# An antibody Fv against a Nostoc tetratricopeptide repeat protein

An arginine on one helix of the target, a tetratricopeptide repeat protein from Nostoc, meets both chains of the starting antibody Fv. Its long side chain offers a surface for packing and a charged tip for hydrogen bonds.

Target: MLADIYNDRGLAHFALQDNQAAMLDFNLAIRLNANDYRAYFNRACACGRNGDNFGAVRDFSQVIRLNPSNAQAYVNRGVAQYRVSLNASLLLREEWK

Starting Fv: VH: EVKLEESGGGLVQPGGSMKLSCAASGFTYDLYLIDWVRQSPEKGLEWVAEIIYFLGSSAIHYAESVKGRFTVSRDDSKSSVYLQMNSLRAEDTGIYYCSGGDTEYWGQGTLVTVSA VL: QVVLTQSPGIMSASPGEKVTITCSASSSVKYIYWFQQKPGTSPKLWIYSTLALQSGVPARFRGSGSGTSYSLTISRMEAEDAATYYCQQRGSLPKTFGGGTKLEIK

This is the structural model for those sequences.
């Protein structure tokens, strides 16, 4: 399917550290197949690379909605949620200092 | 489905107080983040405060312009977040929004007018 | 505090025209969010993590940029795209918005 091709090209861009091109391809894959949890998983990883941990939580949550038995998505969302909470604590410590 | 609704806005004199409510349905008790954002013609969109909640712990942060005057609180039994506004000034006038899910969801806004 | 400067403040575009709105940060940020707002309504999340299109956003929209320079592009203007667009940084406190870009249809 065309959506699978964009997913694969996006992963290649991601591996080459071209987060912008990767994200464009993951957006296209999701547009072509909104039920493809693979594309949401990959986009969540790209959000995390950008430092947007809540964006990662958003996209991993979509993976879980589409495939509730995907153990890796629960683990990765848990890590992203933890990072969001650490950033809040670190900001408090920064303000205090 | 997540739904947010603000209430409690109105007309108030300078130096007065007002409490805004953000009724937030469809959120879980896991990670969530609620922002208070206000909008005026003079300043556009302005972040006011956040509350972030995860696993029984919360953190609350304020914009410098409201620190010491505004207080955010949360009531789990009513699925609501509140903004207590004290010592109100004319520059606090605007439409107040609550947004949730890290800006994914927005209420309709409630107008606060601070005028003699 | 990170100041976001949007350019232009107001612009018009004809149907089918490419539109670019810029958001310049006073210091480096890791990512930008974009919002669309139409008169009488709340802002809507449009793009998150600089690049990720929110559900329901047409594929003609594209985010780009890094560091201090970010943009929102519409490949082909549609009448329904007329709105005010705001950028926001959320990575440091206080969270800050750009001044907005009002996009009008010709």
């Amino acid at each position: 399917m065309l959506a699978d091709i964009y997913n694969d090209r996006g992963l290649a861009h991601f591996a080459l550290q071209d987060n912008q091109a990767a994200m464009l391809d993951f957006n296209l894959a999701i547009r072509l197949n909104a039920n493809d949890y693979r594309a949401y998983f990959n986009r969540a990883c790209a959000c995390g690379r950008n430092g947007d941990n809540f964006g990662a939580v958003r996209d991993f949550s979509q993976v879980i909605r589409l495939n509730p038995s995907n153990a890796q998505a629960y683990v990765n969302r848990g890590v992203a949620q933890y990072r969001v909470s650490l950033n809040a604590s670190l900001l408090l410590r920064e303000e205090w200092k | 489905e997540v739904k947010l609704e603000e209430s409690g806005g109105g007309l108030v004199q300078p130096g007065g107080s007002m409490k805004l409510s953000c009724a937030a349905s469809g959120f879980t008790y896991d990670l969530y983040l609620i922002d208070w954002v206000r909008q005026s013609p003079e300043k556009g969109l302005e972040w006011v405060a956040e509350i972030i909640y995860f696993l029984g712990s919360s953190a609350i942060h304020y914009a410098e312009s409201v620190k010491g005057r505004f207080t955010v609180s949360r009531d789990d039994s009513k699925s609501s977040v509140y903004l207590q506004m004290n010592s109100l000034r004319a520059e606090d006038t605007g439409i107040y929004y609550c947004s949730g899910g890290d800006t994914e969801y927005w209420g309709q806004g409630t107008l606060v007018t601070v005028s003699a | 505090q990170v100041v976001l400067t949007q350019s232009p403040g107001i612009m018009s575009a004809s149907p089918g025209e490419k539109v670019t709105i810029t958001c310049s940060a006073s210091s480096s940020v890791k990512y930008i969010y974009w919002f669309q707002q139409k008169p009488g309504t709340s802002p809507k999340l449009w793009i998150y993590s600089t690049l990720a299109l929110q559900s329901g956003v047409p594929a003609r929209f594209r985010g780009s940029g890094s560091g201090t320079s970010y943009s929102l592009t519409i490949s082909r203007m549609e009448a329904e795209d007329a709105a005010t667009y705001y950028c926001q940084q959320r990575g440091s406190l206080p969270k800050t918005f750009g001044g907005g870009t009002k996009l009008e249809i010709k």

Every structure and binding outcome here is calculated, and none is measured. Numbering runs sequentially along each chain rather than by an antibody scheme.

That arginine, target Arg58, forms a salt bridge with heavy-chain Glu104 and lies against light-chain Tyr48. Nearby, target Phe54 offers a hydrophobic patch and target Asp52 a negative charge. Each candidate is built on and compared with the best design so far, called the reference.

## Heavy-chain Phe54Asn; light-chain Tyr48Leu, Ser49Thr

The binder is altered by Phe54Asn, Tyr48Leu and Ser49Thr, and its predicted grip is greatly loosened. In the reference, heavy-chain Phe54 rests on target Gln81, Tyr82 and Ser85, while light-chain Tyr48 hydrogen-bonds to target Arg43 and Asp59, which a leucine side chain cannot do. The candidate has no reliable pose, so its own contacts are unknown.

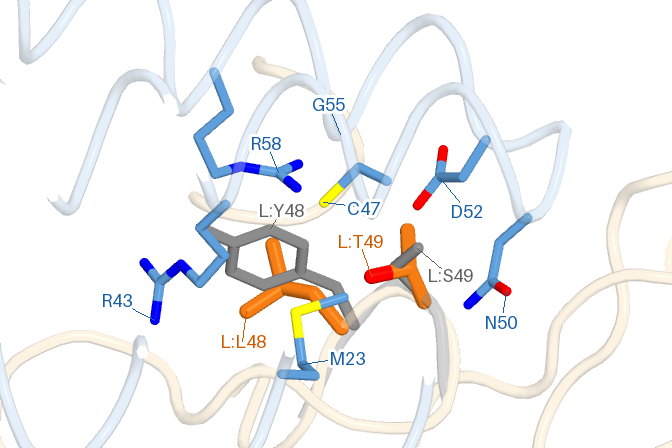
Light-chain Tyr48Leu and Ser49Thr are overlaid on the reference pose near target Arg43, Asp52 and Arg58, with old side chains gray, new ones orange and target residues blue. These views use one predicted model apiece and draw its polar contacts as dashes; the text follows the consensus of the predictions, so the two can differ.

## Heavy-chain Phe54Leu; light-chain Ser49Phe, Ala52Leu, Gln54Tyr

Introduce Phe54Leu, Ser49Phe, Ala52Leu and Gln54Tyr, and the result is a steep decline in predicted binding. Light-chain Ser49 hydrogen-bonds to target Asn50 and Asp52, a polar setting that a phenyl ring may crowd. With no dependable pose, the four effects cannot be separated.

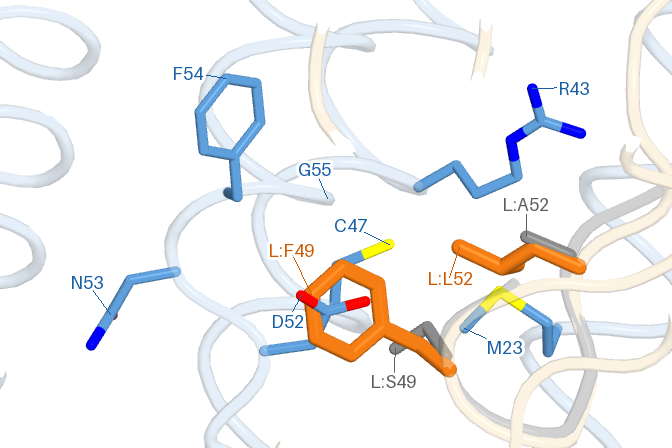
Light-chain Ser49Phe and Ala52Leu are overlaid on the reference pose near target Arg43, Cys47 and Asp52.

## Light-chain Leu51Ser, Leu93Tyr

With Leu51Ser and Leu93Tyr, the binder is predicted to rank far below the reference. The light-chain leucines touch target Gln20 and Met23 (from position 51) and Leu91 (from position 93). Disturbing both may cost nonpolar contact in this design, although no trustworthy pose confirms it.

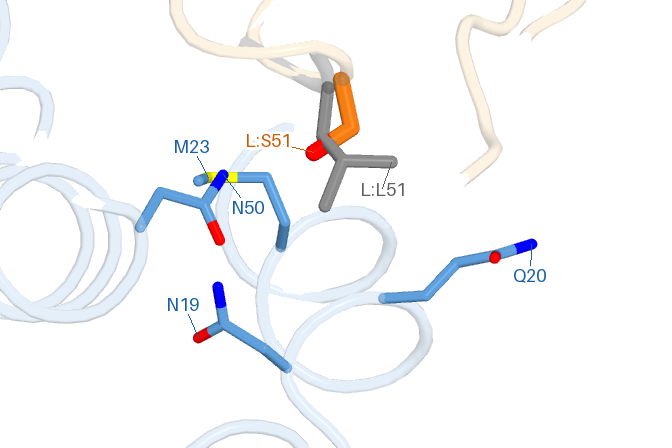
Light-chain Leu51Ser is overlaid on the reference pose near target Gln20 and Met23.

## Heavy-chain Leu31Val; light-chain Tyr33Phe

Leu31Val and Tyr33Phe together weaken the modelled grip sharply, leaving the pose uncertain. Valine has less reach than heavy-chain Leu31, which touches target Phe54, Gln81 and Val84. Phenylalanine lacks the hydroxyl with which light-chain Tyr33 can bond to target Asp52.

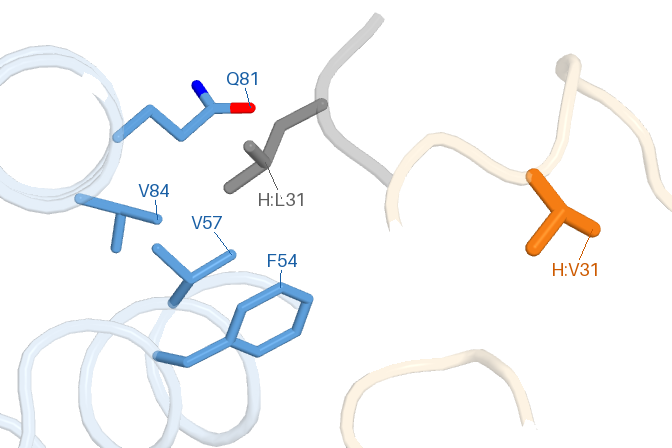
Heavy-chain Leu31Val is overlaid on the reference pose near target Phe54, Gln81 and Val84.

## Heavy-chain Gly101Ser, Asp102Asn; light-chain Leu51Ser, Ala52Ile

Make Gly101Ser, Asp102Asn, Leu51Ser and Ala52Ile, and computed binding falls a long way. Heavy-chain Gly101 and Asp102 both bond to target Arg58 through their backbone. Asparagine removes a negative charge near target Asp52, but replacing glycine may distort the loop. No firm pose emerges to test this.

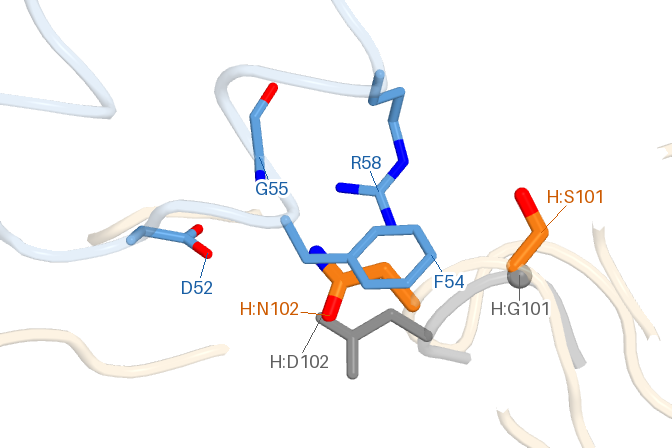
Heavy-chain Asp102Asn and Gly101Ser are overlaid on the reference pose near target Asp52, Phe54 and Arg58.

## Heavy-chain Ile52Val, Ser57Arg, Asp102Glu, Thr103Gly

With Ile52Val, Ser57Arg, Asp102Glu and Thr103Gly, the binder is expected to rank above the reference. Heavy-chain Glu102 lies along target Phe54, Val57 and Arg58. It loses the backbone bond to Arg58 but also the close approach to target Asp52, so its extra methylene plausibly adds packing and eases repulsion.

Heavy-chain Val52 touches target Ser85 as well as Ala88, and heavy-chain Tyr32 takes over from Leu31 against target Gln81 and Val84. Heavy-chain positions 57 and 103 make no lasting contact. The credit cannot be divided, and all four substitutions pass into the new reference.

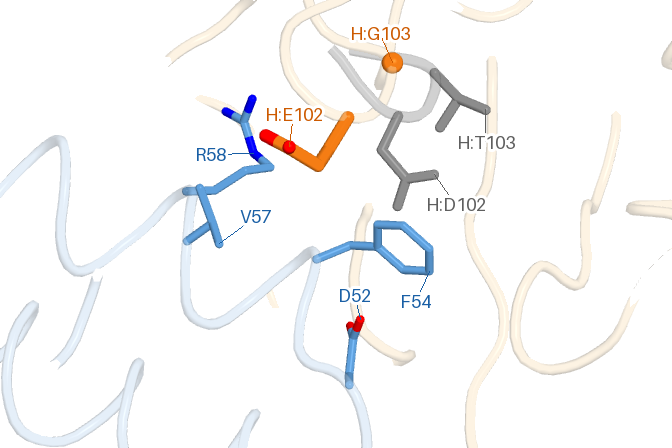
Heavy-chain Asp102Glu and Thr103Gly are shown with target Asp52, Phe54, Val57 and Arg58.

## Heavy-chain Tyr29Phe, Glu102Asn; light-chain Ser49Thr, Leu51Ser

The binder receives Tyr29Phe, Glu102Asn, Ser49Thr and Leu51Ser, and its predicted hold becomes much weaker. It docks differently: heavy-chain Asn102 meets target Leu86 and Asn87, and light-chain Thr49 sits at target Ser85, having left Asp52. The new contacts evidently do not make up for the old ones.

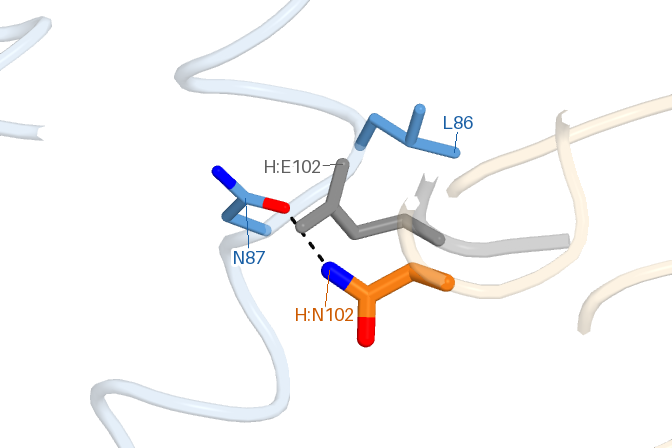
Heavy-chain Glu102Asn is shown near target Leu86 and Asn87, with the earlier binder overlaid on the new pose.

## Heavy-chain Leu33Met, Phe54Thr; light-chain Leu53Met

Introduce Leu33Met, Phe54Thr and Leu53Met, and modelled binding drops heavily, with no settled pose. Heavy-chain Phe54 spans target Gly78, Gln81, Tyr82 and Ser85. A glycine leaves room on a helix surface that a ring can fill and threonine probably cannot.

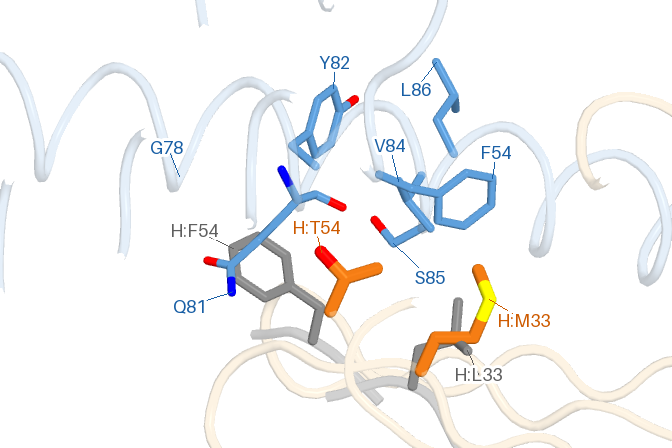
Heavy-chain Phe54Thr and Leu33Met are overlaid on the reference pose near target Phe54, Gly78, Gln81 and Tyr82.

## Heavy-chain Leu33Asn, Phe54Ala; light-chain Leu53Trp

Carrying Leu33Asn, Phe54Ala and Leu53Trp, the binder falls far behind the reference in the predictions. The heavy chain gives up its ring at position 54 and puts a polar amide where Leu33 meets target Phe54. Lost hydrophobic packing is a reasonable inference, though the pose is unresolved.

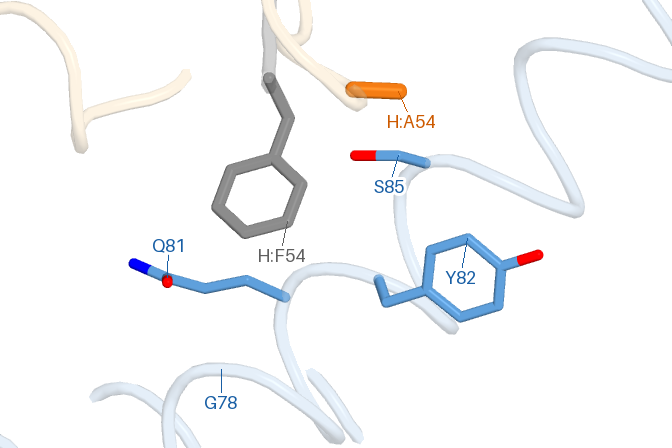
Heavy-chain Phe54Ala is shown with target Gly78, Gln81, Tyr82 and Ser85.

## Heavy-chain Tyr29Arg, Tyr32Phe, Arg57Ser, Gly101Pro

Tyr29Arg, Tyr32Phe, Arg57Ser and Gly101Pro greatly loosen the computed grip, and no pose is convincing. Heavy-chain Tyr29 lies against target Arg77, where another arginine could be repelled. Proline may also bend heavy-chain position 101 away from its backbone bond to target Arg58.

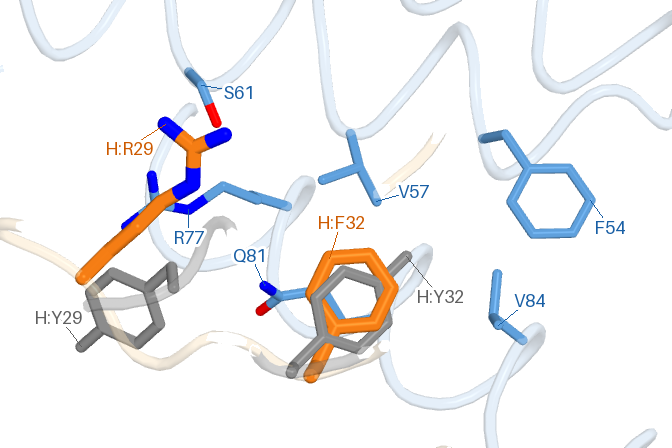
Heavy-chain Tyr32Phe and Tyr29Arg are overlaid on the reference pose near target Val57, Arg77, Gln81 and Val84.

## Heavy-chain Asp30Ser; light-chain Ser49Ile

Make Asp30Ser and Ser49Ile, and what follows is a large decline in predicted binding. Heavy-chain Asp30 only grazes target Ser61, whereas light-chain Ser49 hydrogen-bonds to target Asp52. A branched hydrocarbon beside that carboxylate is the likelier cause, but there is no secure pose to inspect.

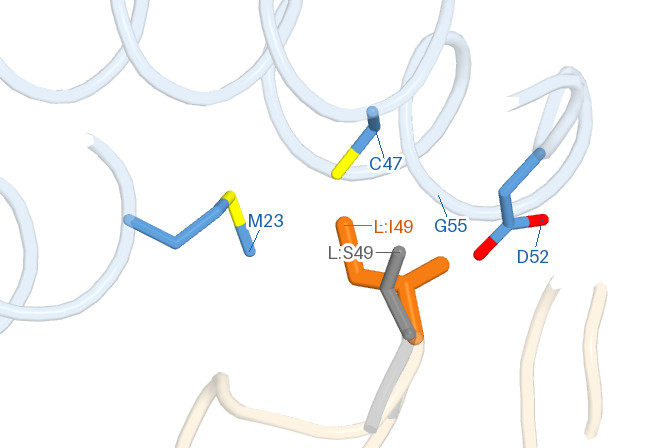
Light-chain Ser49Ile is overlaid on the reference pose near target Cys47, Asp52 and Gly55.

## Heavy-chain Ala59Leu; light-chain Tyr48Lys, Leu51Ala

With Ala59Leu, Tyr48Lys and Leu51Ala, the binder is expected to rank far below the reference, and its placement is uncertain. Lysine could pair with target Asp59, but it brings positive charge near target Arg43 and Arg58 and lacks the flat ring of light-chain Tyr48. Heavy-chain Leu59 may also crowd target Ala88.

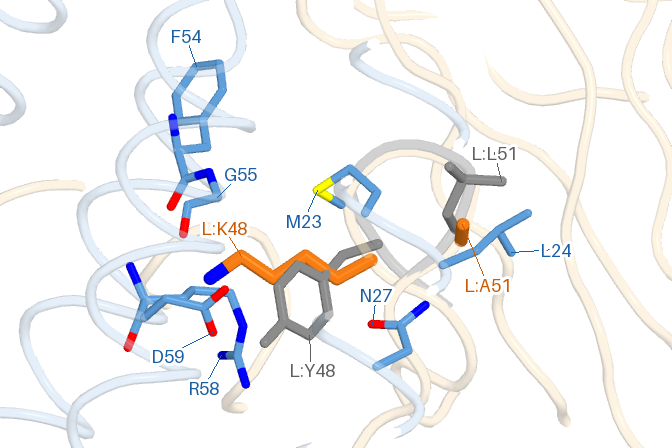
Light-chain Tyr48Lys and Leu51Ala are overlaid on the reference pose near target Met23, Arg58 and Asp59.

## Light-chain Lys30Asn, Ala52Phe

The binder is altered by Lys30Asn and Ala52Phe, and its predicted grip is tightened. Light-chain Ala52 touches only target Arg43, whereas Phe52 also reaches Met23, Asn27 and Cys47, apparently filling unused space between two helices. Light-chain Asn30 keeps a backbone bond to target Asn50 and adds a bond to that residue's backbone. A few packing contacts lapse elsewhere. Either substitution may contribute, and both are carried forward.

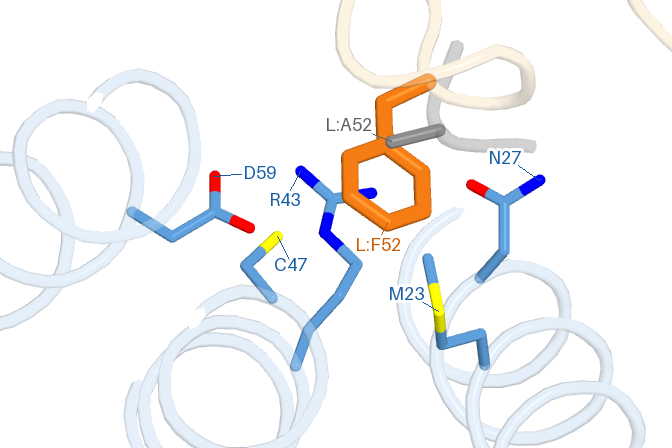
Light-chain Ala52Phe is shown with target Met23, Asn27, Arg43 and Cys47.

## Heavy-chain Tyr29Asp; light-chain Leu51Ser, Leu93Tyr

Introduce Tyr29Asp, Leu51Ser and Leu93Tyr, and modelled binding improves. Light-chain Ser51 trades packing against target Met23 and Leu24 for an additional hydrogen bond to Asn27. Light-chain Tyr93 only brushes the target, heavy-chain Asp29 makes no stable contact, and light-chain Lys95 now meets target Phe54. All three substitutions join the reference.

The same light-chain pair fared badly in the starting design, so its effect seems to depend on context. Perhaps light-chain Phe52, now covering target Met23, makes the neighbouring leucine dispensable.

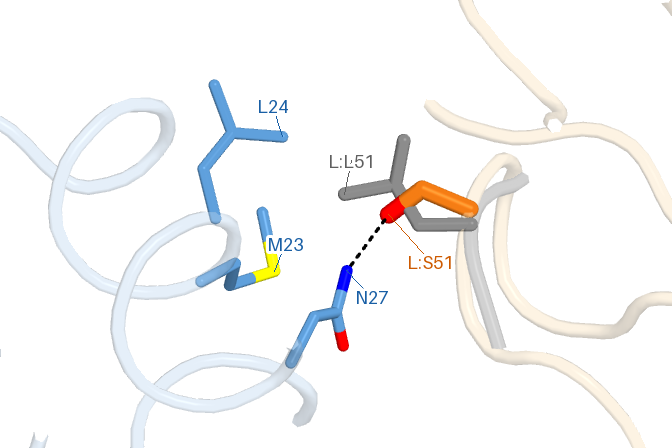
Light-chain Leu51Ser is shown with target Met23, Leu24 and Asn27.

## Heavy-chain Gly101Arg; light-chain Tyr31Ser, Tyr33Phe, Phe52Trp

With Gly101Arg, Tyr31Ser, Tyr33Phe and Phe52Trp, the predicted rank is far below the reference. Light-chain Tyr31 and Tyr33 both lie against target Asp52; one loses its ring and the other its hydroxyl. Heavy-chain Arg101 would face target Arg58, and tryptophan may overfill the space at light-chain position 52. Without a reliable pose, these remain conjectures.

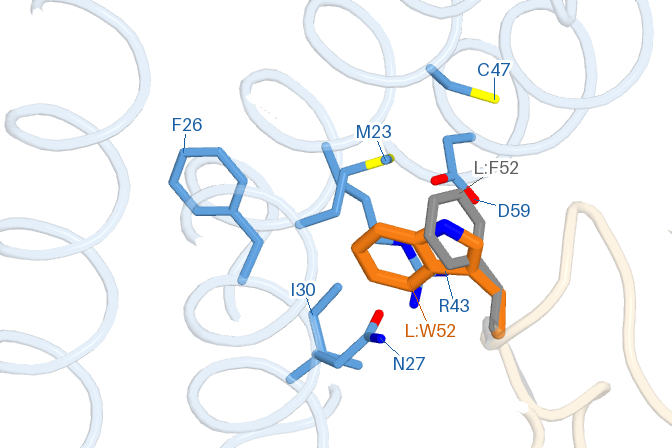
Light-chain Phe52Trp is overlaid on the reference pose near target Met23, Asn27, Arg43 and Cys47.

## Heavy-chain Gly101Glu; light-chain Tyr33Gln, Tyr48Asn, Phe52Tyr

Gly101Glu, Tyr33Gln, Tyr48Asn and Phe52Tyr leave the computed grip much looser. The pose shifts, and light-chain Tyr52 gains a hydrogen bond to target Arg43. However, light-chain Asn48 loses the bonds to target Arg43 and Asp59, and light-chain Gln33 loses those to target Asp52 and Gly55. Heavy-chain Glu101 no longer bonds to target Arg58, and heavy-chain Glu102 drifts toward the like charge of target Asp52.

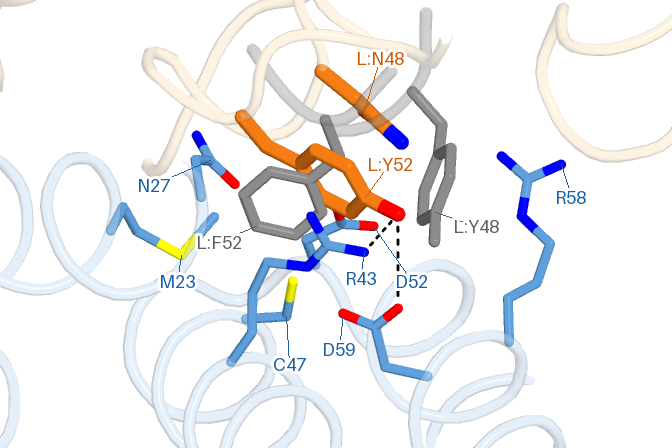
Light-chain Phe52Tyr and Tyr48Asn are shown with target Arg43, Asp52, Arg58 and Asp59.

## The resulting design

The best design overall carries heavy-chain Tyr29Asp, Ile52Val, Ser57Arg, Asp102Glu and Thr103Gly, with light-chain Lys30Asn, Leu51Ser, Ala52Phe and Leu93Tyr. It is predicted to bind far better than the starting Fv, through a confidently modelled interface.

Final Fv: VH: EVKLEESGGGLVQPGGSMKLSCAASGFTDDLYLIDWVRQSPEKGLEWVAEIVYFLGRSAIHYAESVKGRFTVSRDDSKSSVYLQMNSLRAEDTGIYYCSGGEGEYWGQGTLVTVSA VL: QVVLTQSPGIMSASPGEKVTITCSASSSVNYIYWFQQKPGTSPKLWIYSTSFLQSGVPARFRGSGSGTSYSLTISRMEAEDAATYYCQQRGSYPKTFGGGTKLEIK

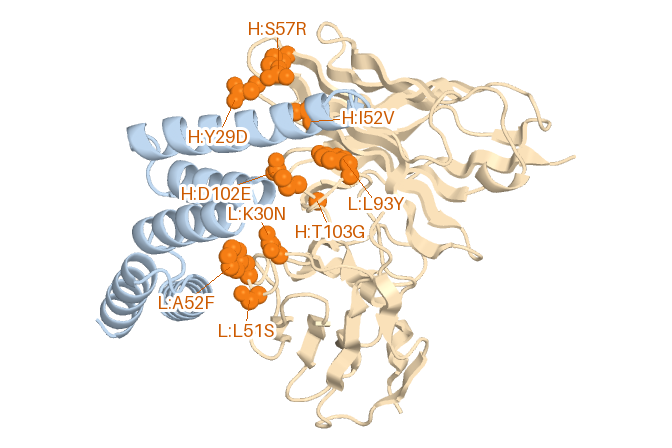
The whole final complex is shown with the target pale blue, the binder pale orange and the side chains that differ from the start as orange spheres.

## What this target wants

Because the substitutions come in groups, each preference is an inference. Around target Arg58, the predictions favor glycine at heavy-chain 101, glutamates at heavy-chain 102 and 104, and tyrosine at light-chain 48, which also bonds to target Arg43 and Asp59. Around target Asp52, they favor the hydroxyls of light-chain Tyr33 and Ser49, with light-chain Asn30 and Ser51 bonding to target Asn50 and Asn27.

The favored packing comes from phenylalanine at heavy-chain 54 over target Gly78, Gln81 and Tyr82, phenylalanine at light-chain 52 among target Met23, Arg43 and Cys47, and leucine at heavy-chain 33 against target Phe54.

The predictions argue against removing the ring at heavy-chain 54, enlarging light-chain Ser49, replacing heavy-chain Gly101 or light-chain Tyr33 or Tyr48, and bringing a carboxylate close to target Asp52.